A nanobody against small ribosomal subunit protein uS15

The surface that this nanobody covers on small ribosomal subunit protein uS15 is mostly helical. It lies chiefly near the end of the chain, where hydrophobic side chains sit among acidic and basic ones. All structures and binding effects described here are computed predictions, not experimental results.

Target sequence: MTVSKERKAELTAEFGATPQDTGNPRVQVAILTERIRELTEHMKSHQKDFHTRRGLLMLVGRRRRLLSYIKKNDILEYRELIAKLGIRDNIQ

Starting nanobody: QLQLVESGGGLVQAGGSLRLSCTASGSMSRAGWFRQGPGKEREFVAVISNSGGSAYYVDSVKGRFTISRDNAKNTLYLQMNSLKSEDTAVYYCAAKPSPETTKQYWGKGTRVTVSS

Modelled complex:
Amino acid sequence: MTVSKERKAELTAEFGATPQDTGNPRVQVAILTERIRELTEHMKSHQKDFHTRRGLLMLVGRRRRLLSYIKKNDILEYRELIAKLGIRDNIQ
Amino acid sequence: QLQLVESGGGLVQAGGSLRLSCTASGSMSRAGWFRQGPGKEREFVAVISNSGGSAYYVDSVKGRFTISRDNAKNTLYLQMNSLKSEDTAVYYCAAKPSPETTKQYWGKGTRVTVSS
């Protein structure tokens, strides 16, 4: 389950400061969110795919750490980002 | 430094409306409203983009509250309709002076009391 090159470019343009802003934490959260949703749907019908389940948990952890970083540094950006992406507000 | 002054708070009956304003001493980029109810932590209410083209709300106020801005007047608004007793709080304006900064500034707040 991977996000296509074209889709990554769309997310970078939408969430980054420039179309080349691929390292931006906002862009990384957007990409991770799309991957997490794809893997979550996959797991609904493939509950014994333990390799994919492990990967899903790792992506969720990475997204949580990035969101925590954003929240600590810029609460207004954090609020806009989670609302735009439909992410639950459970970051400490 | 950006100075923010809220106004428009007051006492209103449930079902009523109020419009809050926040006037800034200079330009604002991303800006929003937060509130603190009696005995509660400050909570998010709404955020609006630099251009005013995108706005996002906490679920409890969706459809009732509208955030807007007038960049020529350096002013942020919160239109509050269909007010409920749980909306009783001190409402705070917050804003960043530019998109690049992480420093955000806060107003002193304006009290909204919704009576049953």

Residues are numbered sequentially along each chain, without an antibody numbering scheme. Each design is made from the best one so far, called the reference, and compared with it. The starting nanobody is the first reference.

The first design combines Gly32Leu and Ser49Phe, replacing small binder residues that graze target Leu76 and Glu80, respectively. Its predicted affinity is far lower than that of the reference, and no reliable bound arrangement emerges. There may be too little room for a bulky side chain at one or both sites.

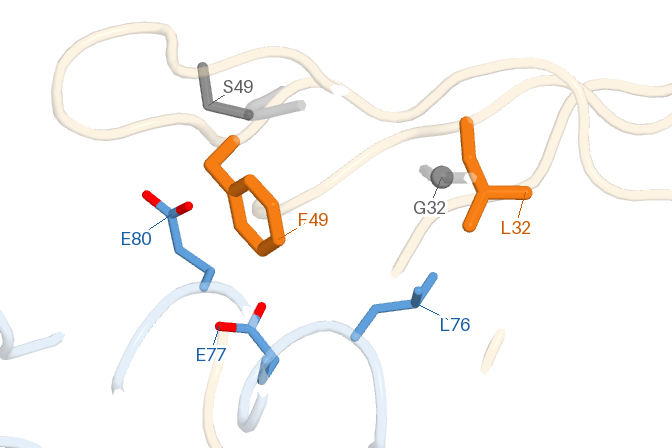
Gly32Leu and Ser49Phe, with old side chains in gray, new ones in orange and target Leu76, Glu77 and Glu80 in blue. The close-ups each come from a single predicted structure, whose polar contacts are dashed; the discussion ignores those that don't recur across predictions.

Ser54Thr adds a methyl group to a residue in the binder's second hypervariable loop (CDR2) that only brushes target Glu80. Against the reference, it roughly ties on predicted affinity and is not kept. The threonine makes no lasting contact, which suggests a peripheral position.

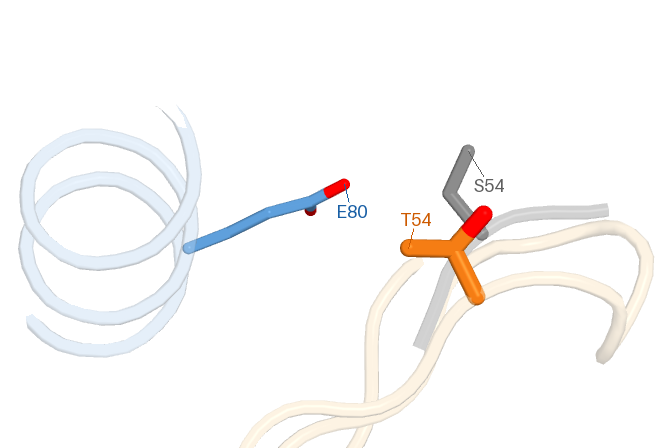
Ser54Thr beside target Glu80.

Tyr56Leu removes an aromatic ring that rests on target Glu80, Ala83 and Lys84. Carrying it, the binder is greatly impaired in modelled binding and cannot be placed with confidence. A branched leucine probably cannot cover this stretch of helix as a broad tyrosine does.

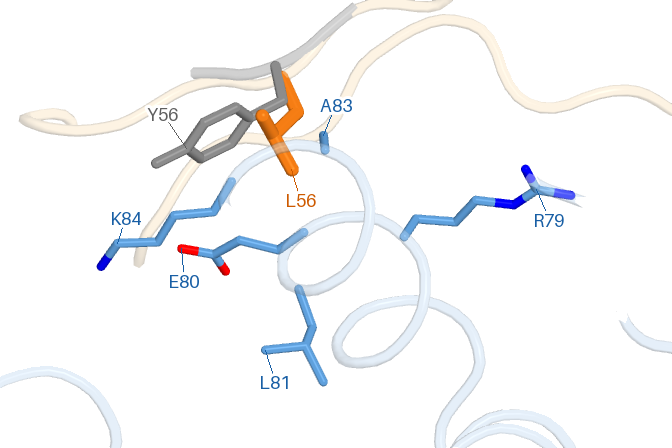
Tyr56Leu laid onto the reference pose, with target Arg79, Glu80, Leu81, Ala83 and Lys84.

Arg30Tyr and Gln104Met come together. Binder Arg30, in CDR1, lies against target Leu76, Glu77 and Glu80 and forms a salt bridge with Glu80, while binder Gln104, in CDR3, touches Leu76. Computed affinity is much lower, and the complex is too uncertain for contacts to be read. Both replacements are less polar, but neither can be blamed alone.

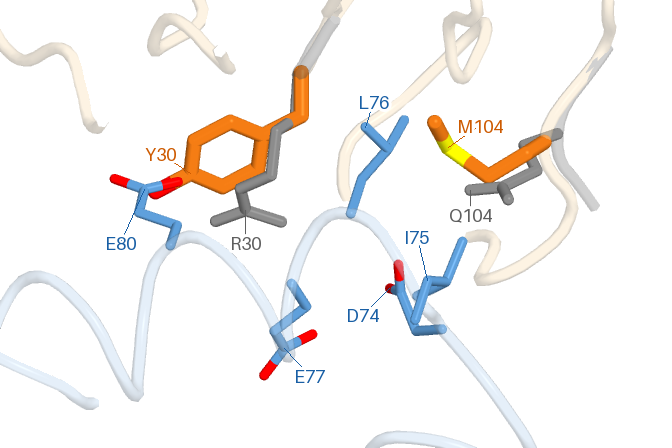
Arg30Tyr and Gln104Met laid onto the reference pose, with target Asp74 to Glu77 and Glu80.

Arg30Ala and Gln104Leu alter the same binder residues around target Leu76. This design loses heavily on predicted affinity and has no dependable pose. Neither new side chain can form a hydrogen bond, which may matter on so acidic a surface.

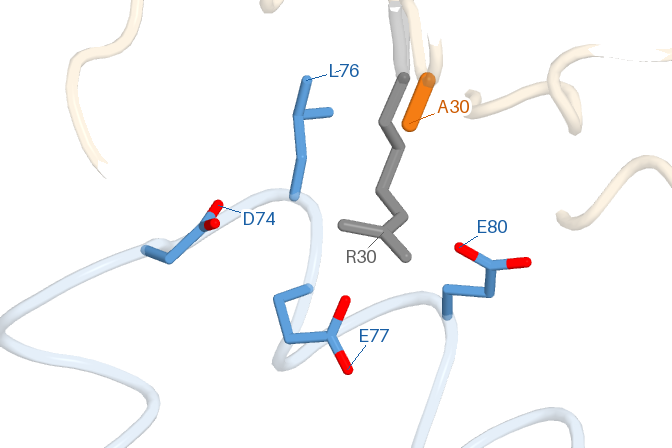
Arg30Ala with target Asp74, Leu76, Glu77 and Glu80.

Tyr56Gln replaces the ring over target Glu80, Ala83 and Lys84, and Thr102Ser trims a residue touching target Asn73. The binder is predicted to be impaired, and its placement is uncertain. Loss of the ring is a plausible cause, given the leucine result, although Thr102Ser may contribute.

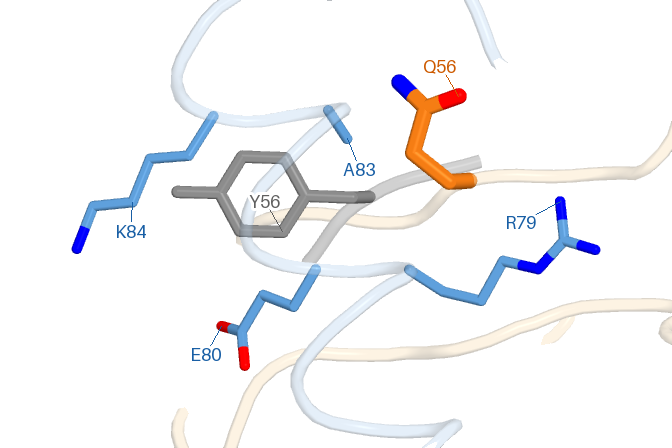
Tyr56Gln with target Arg79, Glu80, Ala83 and Lys84.

Pro99Arg and Gln104Asn both fall in CDR3, where the proline has no persistent target contact and the glutamine leans on target Leu76. Predicted affinity is far higher, and this design becomes the reference. Binder Asn104 still touches Leu76 and now hydrogen-bonds to target Asp74 and to the backbone of Ile75 and Leu76. Backbone groups at the start of a helix lack their usual partners, and the short amide seems well placed to meet them. Binder Arg99 finds no regular partner, so the asparagine is the likelier cause, though the pair does not isolate it.

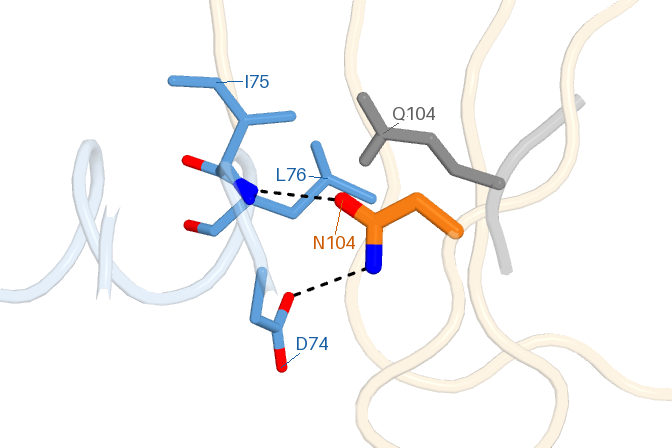
Gln104Asn with target Asp74, Ile75 and Leu76.

Lys96His changes a residue that, in the new reference, lies against target Asp74 and Leu76 and forms salt bridges with Asp74 and Glu77. The design loses on computed affinity. Histidine scarcely reaches Asp74 and Leu76. Although binder Val47 gains contact with Leu76, binder Asn104 loses its backbone hydrogen bonds and Arg30 loses a salt bridge to target Glu77. The long, charged lysine appears to steady its neighbors as well as pairing with the acids.

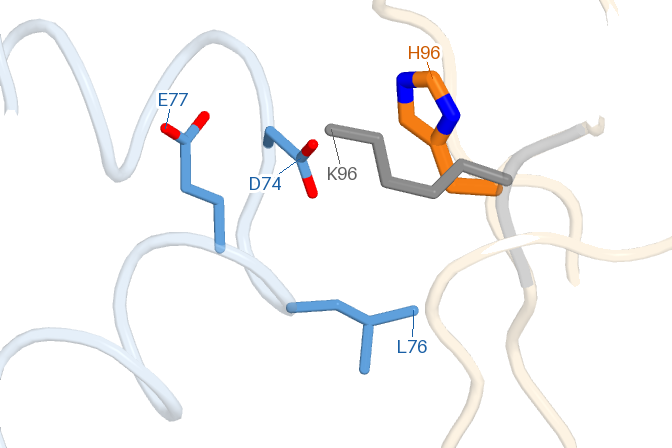
Lys96His with target Asp74, Leu76 and Glu77.

Asn104His puts a ring in place of the amide bonded to target Asp74 and the adjoining backbone. With this substitution alone, modelled binding is severely impaired and no trustworthy pose remains. Histidine can form hydrogen bonds too, so size and geometry probably matter here beyond polarity.

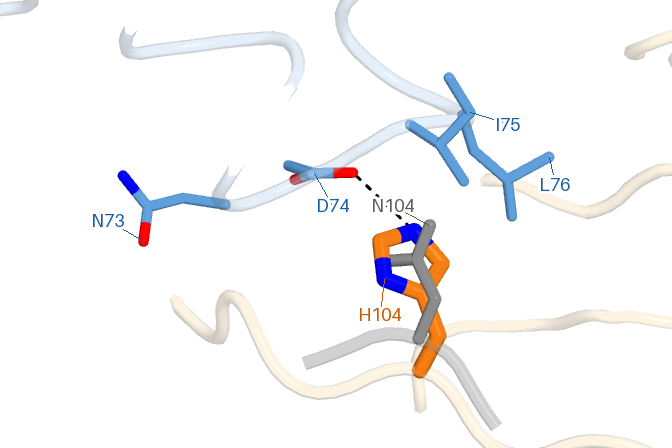
Asn104His with target Asn73 to Leu76.

Lys103Tyr changes a residue with no stable target contact, while Asn104Gln lengthens the amide at target Asp74, Ile75 and Leu76. Expected affinity is far lower, and the binder's position is unresolved. Since binder Arg99 is still present, the result points toward the asparagine as the source of the earlier gain, although the new tyrosine could also do harm.

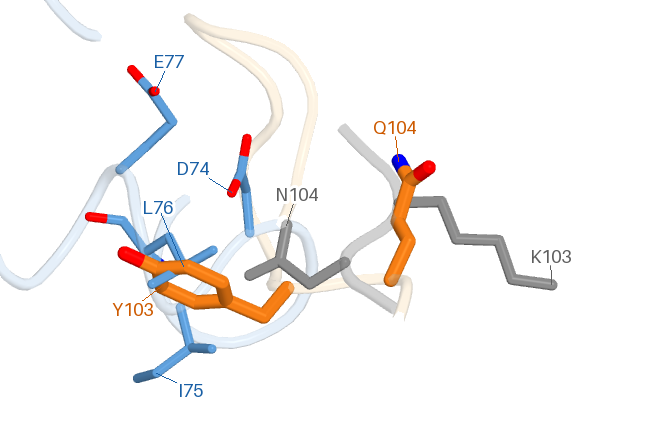
Lys103Tyr and Asn104Gln laid onto the reference pose, with target Asp74 to Glu77.

Arg30Thr shortens a side chain that touches target Leu76 and, in this reference, forms salt bridges with Glu77 and Glu80. The design wins on predicted affinity and becomes the reference. Threonine stays against Leu76 and Glu80 and hydrogen-bonds to the latter. Elsewhere, binder Glu100 meets target Ala17, and binder Arg99 comes near the like charge of target Arg26. The salt bridges from position 30 are evidently dispensable, perhaps because a compact hydrogen-bonding residue is easier to fix in place than a flexible arginine.

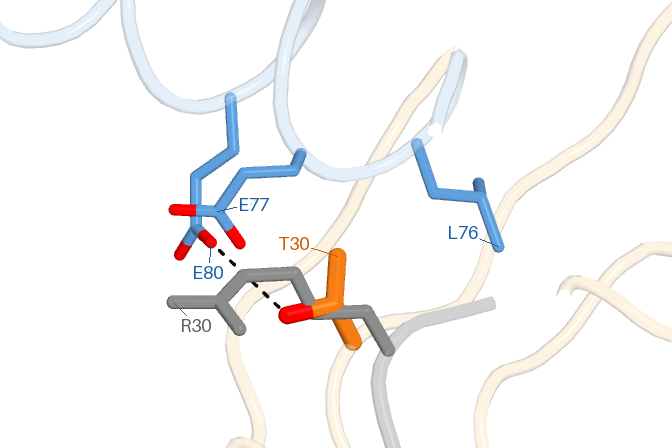
Arg30Thr with target Leu76, Glu77 and Glu80.

Ser29His alters the neighboring CDR1 residue, which has no sustained contact with the target. Modelled binding is essentially unchanged, and the reference stays. The histidine also fails to engage the target, which probably explains the tolerance.

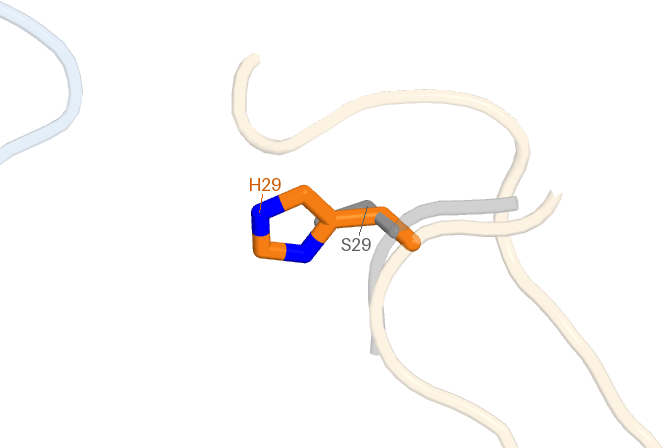
Ser29His, with no target residue near enough to draw.

Ser49Ala removes a hydroxyl from a residue grazing target Glu80, and Asn104Val removes the amide bonded to target Asp74 and the nearby backbone. Predicted affinity is lower. Alanine keeps the faint contact, while valine sits against Asp74, Ile75 and Leu76 without hydrogen bonds, and binder Thr30 no longer packs against Glu80. Nonpolar contact at position 104 seems a poor exchange for those bonds, though the substitutions are not separated.

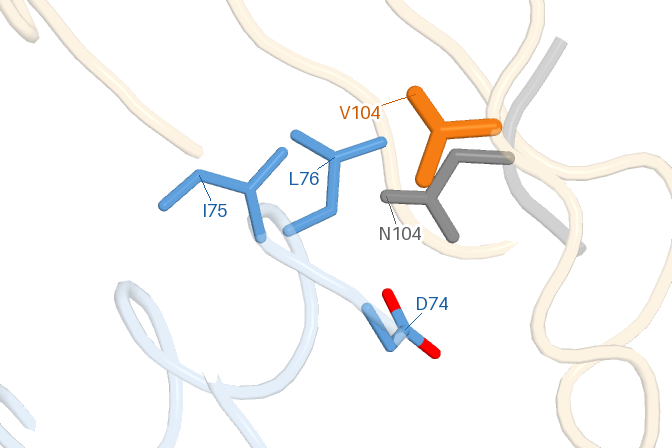
Asn104Val with target Asp74, Ile75 and Leu76.

Ala94Val enlarges a residue touching target Leu76, and Asn104Met replaces the amide at the start of the same helix. This design loses by a wide margin on computed affinity. Valine keeps its contact, but methionine touches only target Asp74 and Ile75 and makes no hydrogen bonds. Binder Phe34 also parts from Leu76, and Thr30 from target Glu80, suggesting that the added bulk disturbs the wider fit.

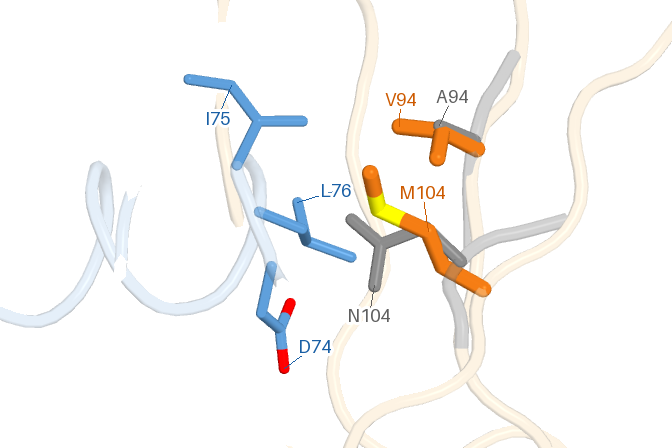
Ala94Val and Asn104Met with target Asp74, Ile75 and Leu76.

Ser54Thr returns on the present reference, where the serine has no regular target contact. The binder is about unchanged in predicted binding, and the substitution is not retained. The threonine again appears to lie outside the interface.

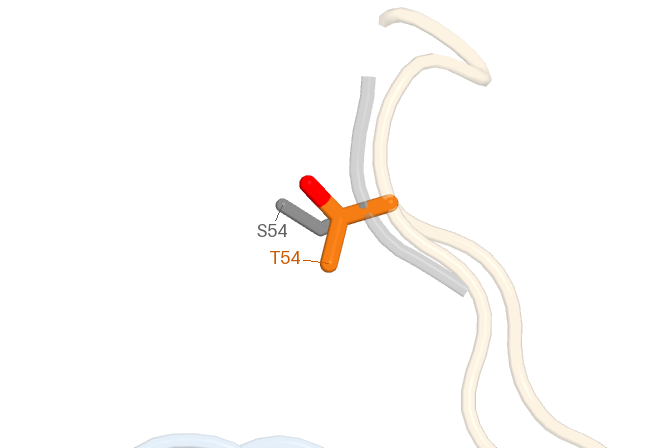
Ser54Thr, with no target residue within drawing range.

Arg99Pro and Asn104Gln restore two starting residues, removing the charge near target Arg26 and extending the amide bonded to target Asp74 and the adjoining backbone. Computed affinity is far lower. Glutamine keeps the bonds to the backbone of Ile75 and Leu76 but merely touches Asp74. Proline makes no lasting contact, and binder Glu100 leaves target Ala17. The bond to Asp74 may be what distinguishes asparagine, although a change in loop shape from the proline cannot be excluded.

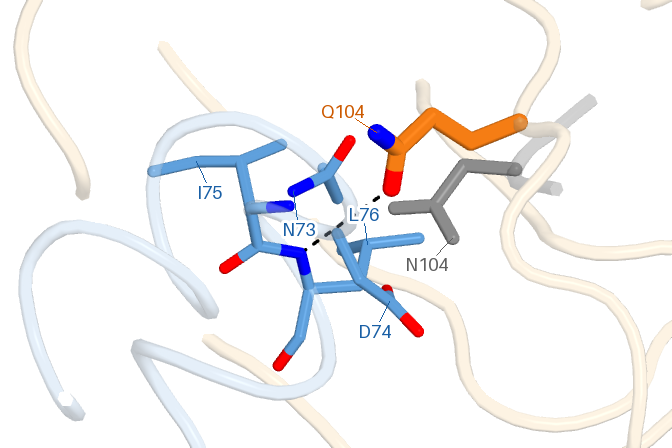
Asn104Gln with target Asn73 to Leu76.

Ser51Asp introduces a negative charge at a CDR2 position with no steady target partner. It roughly ties with the reference on predicted affinity and is not kept. The aspartate makes no firm contact either. Binder Glu100 loses its contact with target Ala17, which suggests that this contact contributes little.

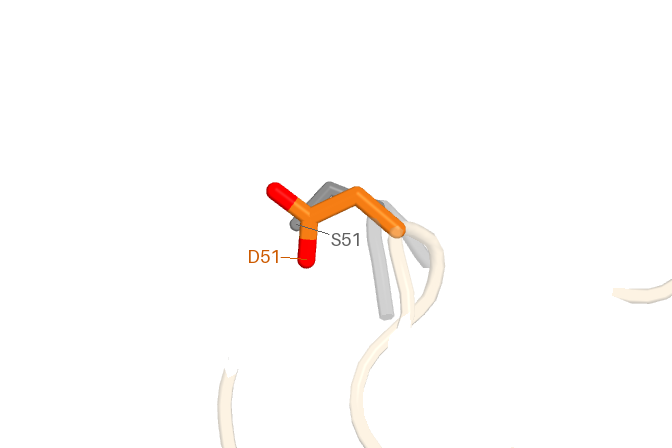
Ser51Asp, with no target residue close enough to show.

Ser29His and Ser54Thr together replace two serines that lack persistent target contacts. Carrying both, the binder is about unchanged in modelled binding, and the reference stands. Neither new residue engages the target, in keeping with their separate results.

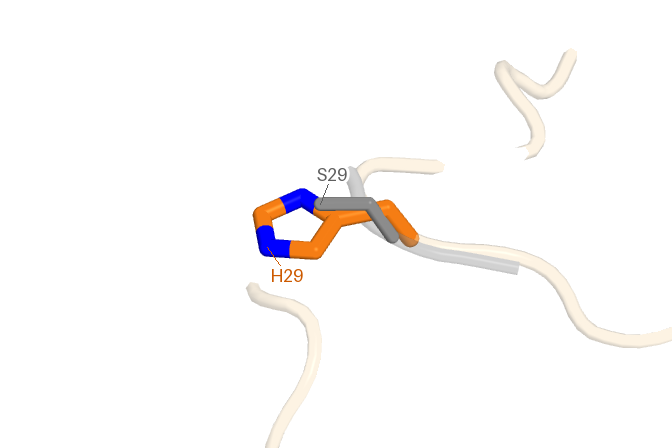
Ser29His, with no target residue near enough to appear.

Tyr56Arg exchanges the ring, now lying on target Ala83 and Lys84, for a long cationic side chain. Predicted affinity is lower. Arginine touches Ala83 and hydrogen-bonds to its backbone but loses Lys84. Charge repulsion may play a part, yet the neutral leucine and glutamine designs also fall short, so the missing ring is the simpler common explanation.

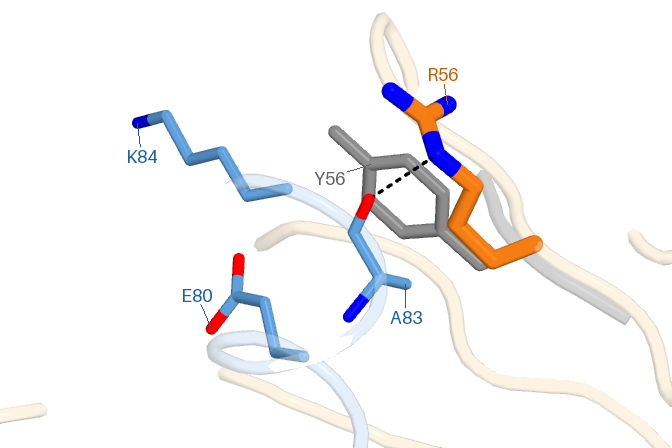
Tyr56Arg with target Glu80, Ala83 and Lys84.

The best design overall carries Arg30Thr, Pro99Arg and Gln104Asn. It is predicted to bind far better than the starting nanobody, and its interface is modelled with moderate confidence.

Final sequence: QLQLVESGGGLVQAGGSLRLSCTASGSMSTAGWFRQGPGKEREFVAVISNSGGSAYYVDSVKGRFTISRDNAKNTLYLQMNSLKSEDTAVYYCAAKPSRETTKNYWGKGTRVTVSS

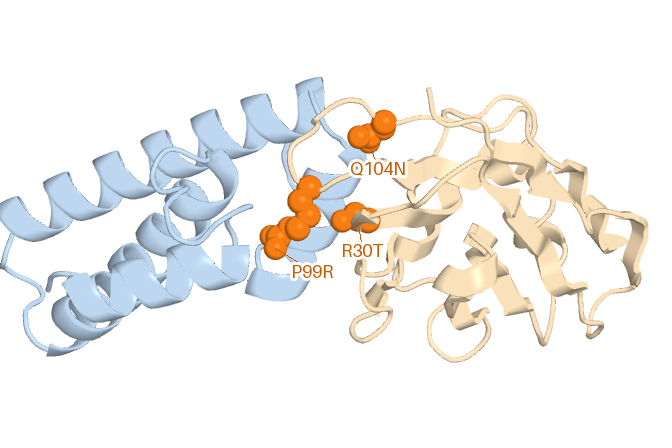
The whole final complex, with the target in pale blue, the binder in pale orange and the side chains of binder Thr30, Arg99 and Asn104 as orange spheres.

The predictions favor a binder that covers target Ile75 and Leu76 while satisfying the polar groups around them. Binder Phe34, Ala94 and Trp106 supply nonpolar cover, and Phe44 and Val47 meet target Arg79, though none of these is varied alone. Position 104 is best served by asparagine, whose short amide bonds to target Asp74 and the backbone at the start of the helix. Position 96 favors lysine, paired with target Asp74 and Glu77. Position 30 favors a compact threonine bonded to target Glu80, and position 56 a tyrosine across target Ala83 and Lys84. Binder Arg99 is carried along without a demonstrated role.

The same predictions argue against larger or nonpolar residues at binder position 104, histidine at 96 and loss of the ring at 56. Added bulk at 32, 49 and 94 is also suspect, on the weaker evidence of paired substitutions. Positions 29, 51 and 54 tolerate the substitutions tried but offer no predicted gain.